Side-chain swaps in a nanobody against an HTH merR-type protein

The target is an HTH merR-type domain-containing protein from Actinomycetota.

Target sequence: MTAPRYVLARRPEMQLDVFARRCGLHPDMVRRLVALGLLACSRDAGGQPMFEPSALATVARIQRLRRGLGLNYAAIGLVLDLLDRIDELESASRRRRTSLWTSTS

Starting nanobody (both chains numbered sequentially): EVQLQESGGGLVQAGGSLRLSCAASGRTDRIASIGWFRQAPGKEREFVAEIQWFRGNTYYADSVKGRFTISRDNAKNTVYLQMNSLKPEDTAVYYCAAITLESGGFAYWGQGTQVTVSS

Folding the sequences together gives this model.
């Protein structure tokens, strides 16, 4: 498998200002989401936040939870944790079934 | 408004271990994360590790992954950096730094503690 790792392996990280514009948020709000632990980022050597494109989806989900359910940020954090747990459990269930299937050899 | 004090630095042989502490005081209710940076002589300060307050996420520089562990003691407002398998290239002044809910970046810094790893 020789997928074009060149593009996929590069981290098309966005600096804070660019990312905030893409989200339609003020940079201070993005900083707040990071500070609350709701939005993951990487850190460059100087400690500045850098954002992968997948973080755009995370922000969109946060905004949907706020707008649609009126949740405060603490409740949003809980919901995100629960969704992550569900994904983890579903992945484990697939592995167990796959393991039983493949172990017949 | 947040004051940080590092401790635990010193001299250690290569392959050894050392535990740094960062004690926070002042407006600790506003802390969002604490991280560690290091600066070797003649080099720029570099990010080492970070622990976030609200969700407990940790982040590490690639050069220290698997060897260093950041943790916190909520009861004492103290963050620890456990440094294992130390190498001479880990020799540096280590600083802890804090992000607050207002700052958006690492705005509060300790005085630094020297770590020296001898070969």
């Amino acid at each position: 498998m020789t997928a074009p790792r060149y593009v996929l392996a590069r981290r098309p990280e966005m600096q804070l200002d660019v990312f905030a514009r893409r989200c339609g948020l003020h940079p201070d709000m993005v900083r707040r989401l990071v500070a609350l632990g709701l939005l993951a980022c990487s850190r460059d050597a100087g400690g500045q936040p850098m954002f992968e494109p997948s973080a755009l989806a995370t922000v969109a989900r946060i905004q949907r939870l706020r707008r649609g359910l009126g949740l405060n940020y603490a409740a949003i954090g809980l919901v995100l944790d629960l969704l992550d747990r569900i994904d983890e459990l579903e992945s484990a269930s697939r592995r167990r079934r796959t393991s039983l299937w493949t172990s017949t050899s | 408004e947040v004051q940080l004090q590092e401790s635990g630095g010193g001299l250690v042989q290569a392959g050894g271990s050392l535990r740094l502490s960062c004690a926070a005081s002042g407006r600790t209710d506003r802390i969002a994360s604490i991280g560690w940076f290091r600066q070797a002589p003649g080099k720029e300060r570099e990010f080492v590790a970070e622990i976030q307050w609200f969700r407990g996420n940790t982040y590490y520089a690639d050069s220290v992954k698997g060897r260093f562990t950041i943790s916190r003691d909520n009861a004492k407002n103290t963050v620890y950096l456990q440094m294992n398998s130390l190498k001479p290239e880990d020799t540096a002044v280590y600083y802890c730094a804090a992000i607050t809910l207002e700052s958006g970046g690492f705005a509060y810094w300790g005085q630094g503690t020297q770590v020296t790893v001898s070969s």

All structures and all gains or losses in binding described here were computed, and none was checked by experiment.

1. The first variant was E50W+F54W+Y59F, all in CDR2. E50 had formed a salt bridge with target R43, F54 had rested against target L36, and Y59 had grazed target A40 and C41. Predicted affinity decreased sharply. No reliable binding pose emerged. Trading a charge pair for a bulky indole was a plausible cause, though the swaps could not be separated.

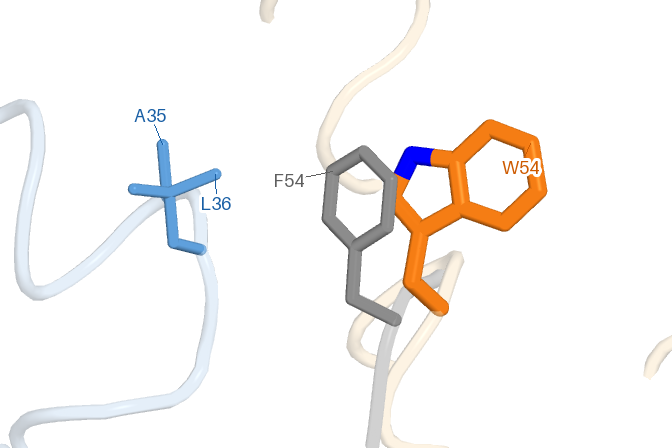
F54W near target A35 and L36, overlaid on the earlier pose, with the old side chain gray, the new one orange and target residues blue. These views use one predicted model apiece and draw its polar contacts as dashes; the text follows the consensus of the predictions, so the two can differ.

2. E50W+R55K again replaced the partner of target R43, along with a CDR2 arginine that had hydrogen-bonded to the backbone of target G37 and G77 and paired with D81. The modelled interaction got much weaker, and its geometry was uncertain. Lysine keeps the charge but lacks arginine's broad array of hydrogen-bond donors, which may have compounded the loss of E50.

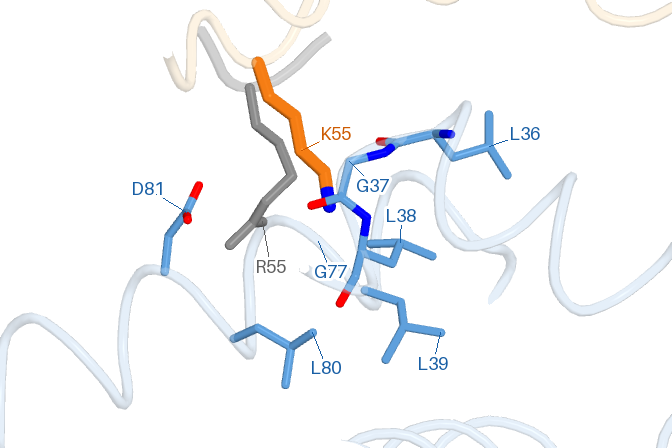
R55K overlaid on the earlier pose, near target G37, G77 and D81.

3. F54L+G104A changed the ring on target L36 and a CDR3 glycine that had brushed target R31. A large decrease in predicted affinity followed, with no dependable pose. Leucine may have fitted poorly, or the loop may have needed glycine's backbone freedom.

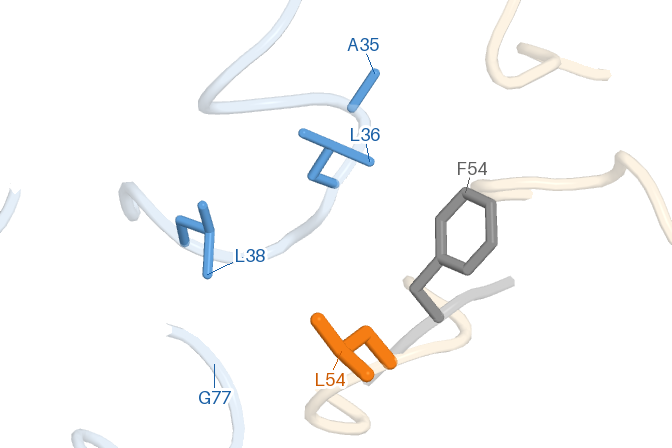
F54L with target A35, L36 and L38.

4. In CDR2, Q52N+N57L replaced a glutamine hydrogen-bonded to the backbone of target V34 and an asparagine at the fringe of target G37. Predicted affinity increased, and this variant became the incumbent. The shorter N52 bonded to the backbone of target A35 instead, while L57 lay against G37. Framework F47 gained packing on target G47, although R55 lost its bond to target G77. A glycine leaves the backbone exposed, so covering it with leucine may have helped.

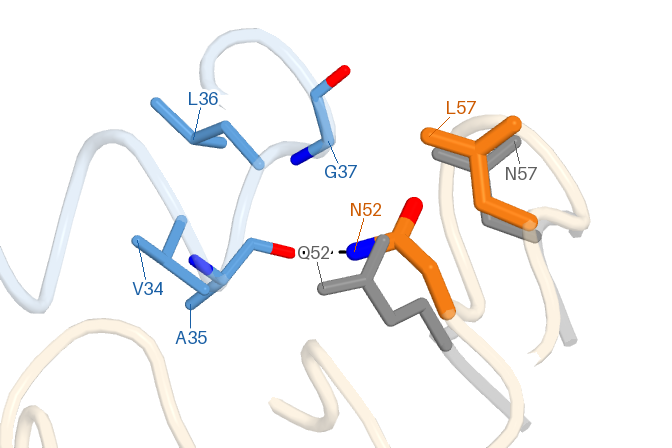
Q52N+N57L beside target V34, A35 and G37.

5. Next came F54N+F106W. F54 had covered target L36, and F106 in CDR3 had only skimmed target R43 and G47. The modelled interaction got weaker, and the nanobody could not be placed with confidence. A polar amide was probably a poor partner for leucine, but the tryptophan's share was unclear.

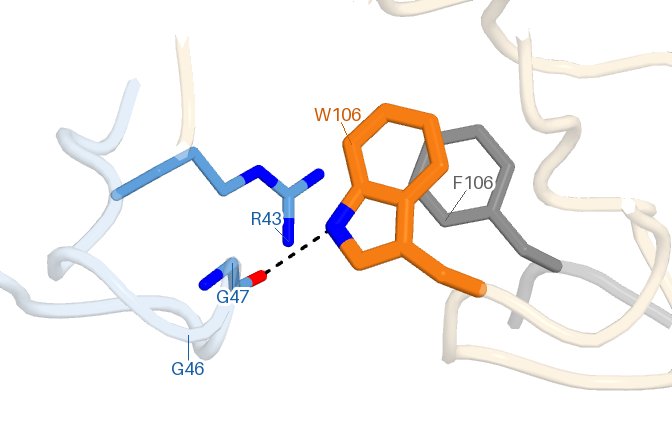
F106W near target R43, G46 and G47.

6. R55E+I99V+F106I reversed the charge of R55, which in the incumbent paired with target D81 and D84. In CDR3, I99 had lightly contacted target A35 and R43, and F106 had skimmed R43 and G47. Predicted affinity decreased steeply. No trustworthy pose remained, plausibly because the aspartates repelled the new glutamate.

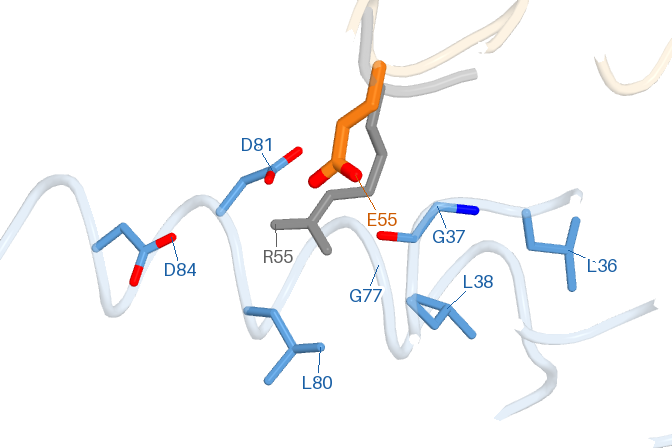
R55E overlaid on the earlier pose, near target G37, D81 and D84.

7. R55H+G105Q swapped the same arginine and a CDR3 glycine at the edge of target R31. The result was a weaker modelled interaction with an unresolved pose. Histidine is shorter and mostly neutral, so it probably could not replace the salt bridges.

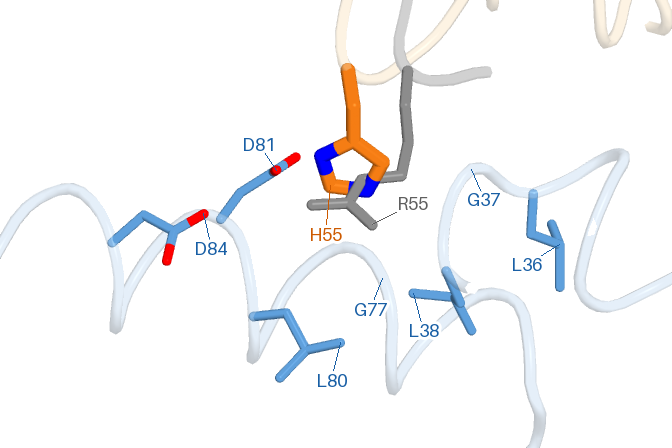
R55H with target G37, D81 and D84.

8. S33N+I99L changed S33 in CDR1, which had grazed target A35, and I99, which had grazed A35 and R43. Predicted affinity decreased. N33 lightly touched both target residues, L99 reached only R43, and R55 recovered its bond to target G77. These small shifts did not explain the loss.

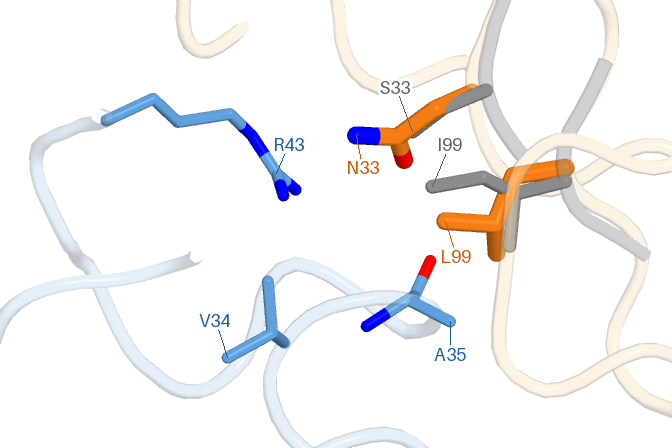
S33N+I99L near target V34, A35 and R43.

9. E50W+F54L replaced the salt bridge to target R43 and the ring against target L36. The modelled interaction became far weaker, without a credible pose. Every variant carrying E50W had now lost heavily, suggesting that R43 needed its acidic partner, although the swap was never tested alone.

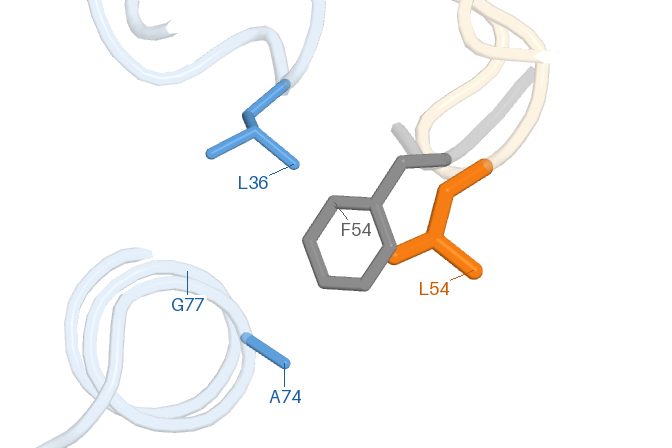
F54L overlaid on the earlier pose, near target L36, A74 and G77.

10. In CDR3, I99L+E102D altered the light contact with target A35 and R43, plus a glutamate with no lasting target contact. Predicted affinity was essentially unchanged, so the incumbent stayed. L99 grazed R43 and D102 remained unengaged. R55 gained packing on target G77 while F47 lost it on target G47. The comparison cast suspicion on S33N in variant 8.

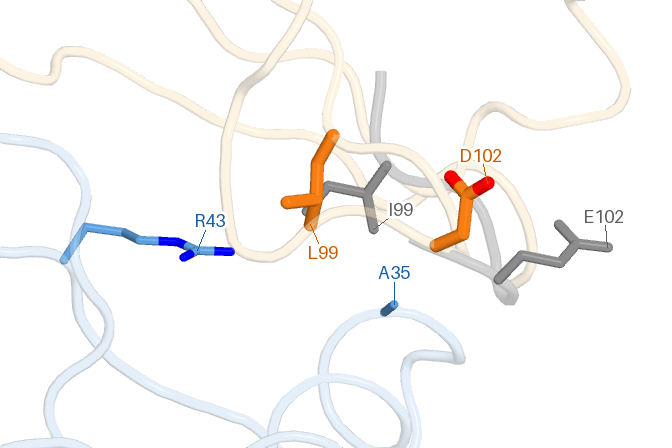
I99L+E102D with target A35 and R43.

11. A32M+G104Q enlarged two small residues: A32 in CDR1 had sat against target A35, and G104 had brushed target R31. Predicted affinity decreased greatly, and no convincing pose was found. Either longer side chain might have crowded the target helix.

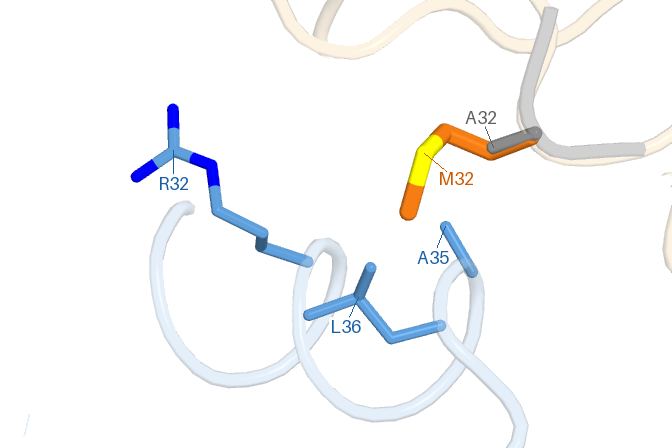
A32M overlaid on the earlier pose, near target R32, A35 and L36.

12. I99L+G105R changed CDR3 residues in marginal contact with the target, I99 at A35 and R43, and G105 at R31. The modelled interaction got stronger, making this the incumbent. L99 now nestled against A35, R105 lay along R31 despite their like charges, and R55 regained its bond to target G77. Arginines can stack through their flat guanidinium groups, which might explain the tolerance. I99L had not helped in earlier pairings, so the gain probably came from R105 or the combination.

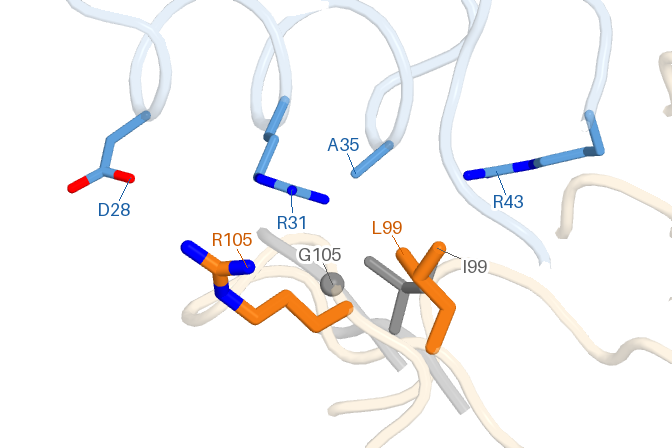
I99L+G105R with target D28, R31, A35 and R43.

13. R30S+F54I+F106W spanned all three CDRs. R30 had made no persistent contact, F54 had covered target L36, and F106 now leaned on target R43. Predicted affinity increased, and all three swaps entered the incumbent. S30 stayed free, I54 kept the L36 contact, and W106 both packed against target G47 and hydrogen-bonded to its backbone. The indole NH offers a donor that phenylalanine lacks, a possible source of the gain. F106W had also been in variant 5, so its value may have depended on context, such as a nonpolar residue 54.

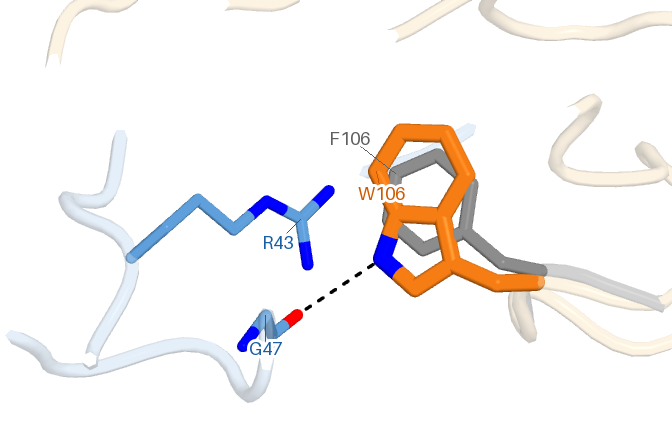
F106W beside target R43 and G47.

14. S103T+A107D involved a CDR3 serine that had just reached target R31 and an alanine with no stable contact. The modelled interaction held about level, and neither swap was kept. T103 still grazed R31 and D107 found no partner, as expected of peripheral positions.

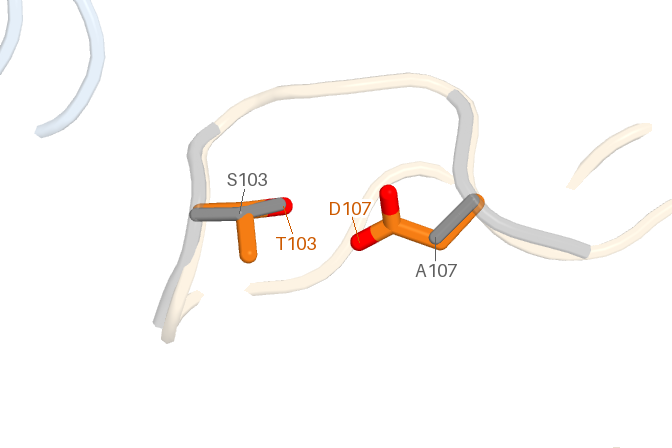
Close-up of S103T+A107D, with no target residue near enough to draw.

15. R55L+T100S removed the arginine linking target G37, G77 and D81, and trimmed a CDR3 threonine that had skimmed target A35. Predicted affinity decreased substantially. L55 retained only packing on G37, while S100 kept the light A35 contact. The vanished backbone bonds and salt bridge were the likely cause, since leucine can supply neither.

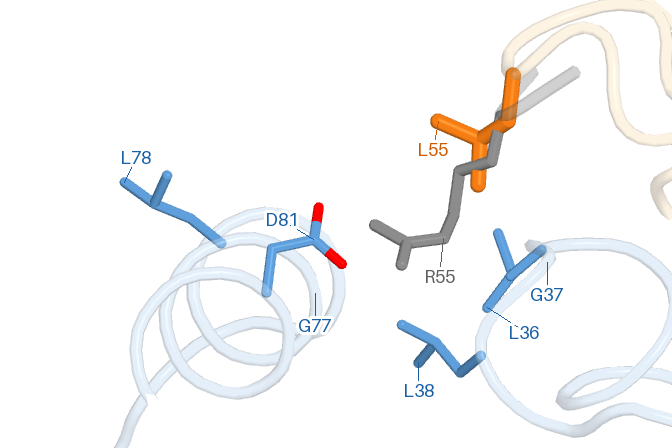
R55L with target G37, G77 and D81.

16. A32E+I54R+T100D put charges where A32 had packed against target A35, I54 against L36, and T100 had grazed A35. The modelled interaction weakened drastically and yielded no reliable pose. Burying charges against this nonpolar patch was probably costly.

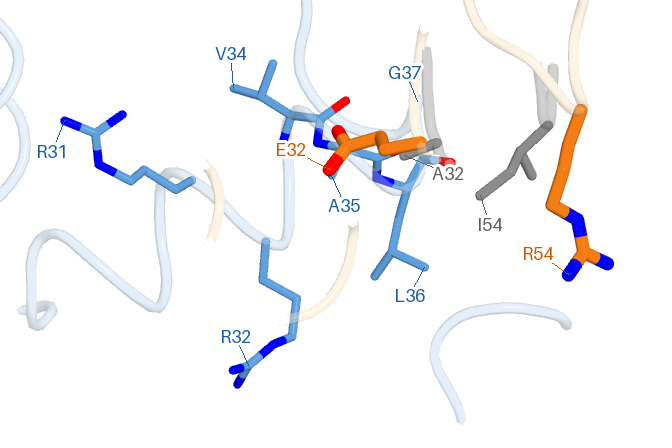
A32E+I54R overlaid on the earlier pose, near target R32, A35 and L36.

17. T100I+S103T changed CDR3 residues on the margins of target A35 and R31, respectively. Predicted affinity hardly moved, and the incumbent stood. I100 lost steady contact and T103 stayed marginal, suggesting that neither position contributed much.

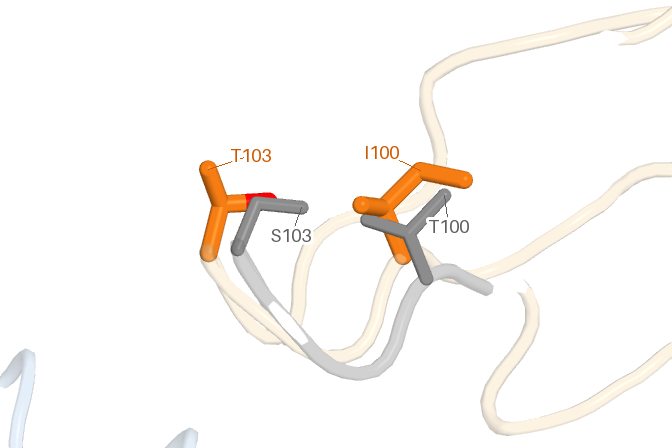
Close-up of T100I+S103T, with no target residue within drawing range.

18. N52S+R55S shortened the residue bonded to the backbone of target A35 and the arginine reaching target G37, G77 and D81. The modelled interaction got much weaker, leaving the pose undefined. Serine was presumably too short to maintain those links, particularly at position 55.

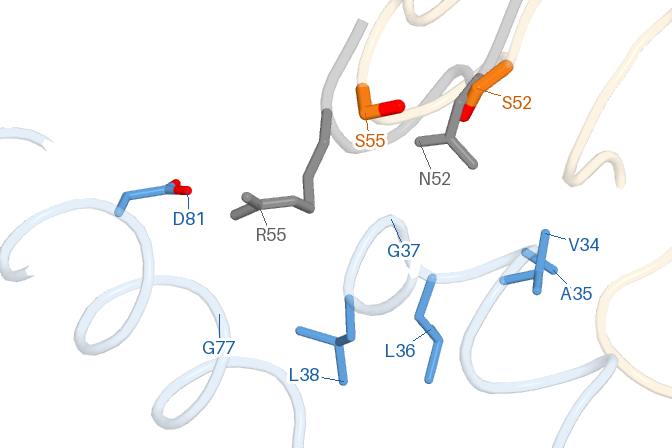
N52S+R55S among target A35, G37, G77 and D81.

19. In G104E+R105K, the glycine had brushed target R31 and A35, while the arginine had packed on R31 and by now also formed a salt bridge with target D28. Predicted affinity decreased by a wide margin. E104 lay against R31 but close to the like-charged D28, and K105 made no steady contact. F47 also lost its packing on target G47, and R55 its bond to target G77. Replacing attraction to D28 with repulsion probably hurt, as may the loss of glycine's flexibility.

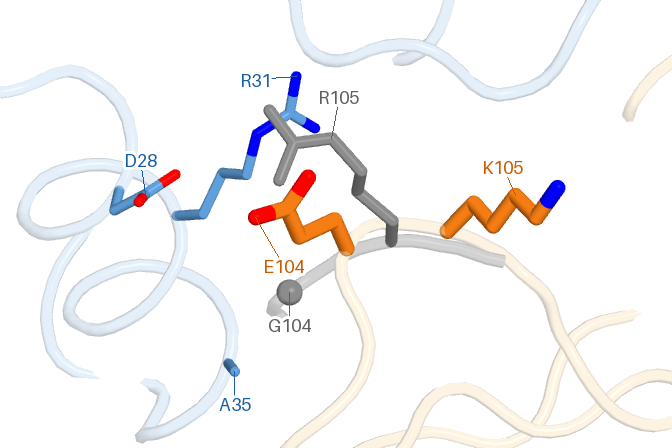
G104E+R105K with target D28, R31 and A35.

The best design was variant 13, carrying R30S+Q52N+F54I+N57L+I99L+G105R+F106W. Its modelled interaction was much stronger than the starting nanobody's, and its interface was confidently predicted.

Final sequence: EVQLQESGGGLVQAGGSLRLSCAASGRTDSIASIGWFRQAPGKEREFVAEINWIRGLTYYADSVKGRFTISRDNAKNTVYLQMNSLKPEDTAVYYCAALTLESGRWAYWGQGTQVTVSS

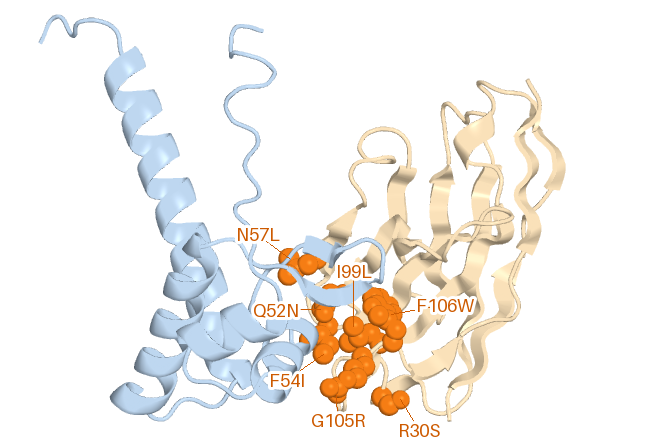
The final complex, with the target pale blue, the nanobody pale orange and the changed side chains as orange spheres.

The predictions favored a nonpolar center with charged anchors around it. Binder A32, I54, L99 and L101 covered target A35 and L36 on a helix, while L57 and Y59 lay against G37 and C41 in the following loop. The anchors were an acid at binder position 50 for target R43, arginine at 55 for D81 and the G37 and G77 backbone, and arginine at 105 for D28 and R31. Exposed target backbone suited hydrogen-bond donors, with binder N52 at A35 and W106 at G47. Framework F37 and F47 also packed on target G47, and F47 lay against target R43 and bonded backbone to backbone with A45.

The predictions argued against replacing binder E50, R55 or G104, enlarging A32, or putting a polar residue at 54. Even nonpolar residues at 54 were not clearly interchangeable, since leucine and tryptophan appeared only in losing variants. Binder positions 100, 102, 103 and 107 tolerated some swaps without gain. Every variant combined swaps, so these single-position preferences remained inferences.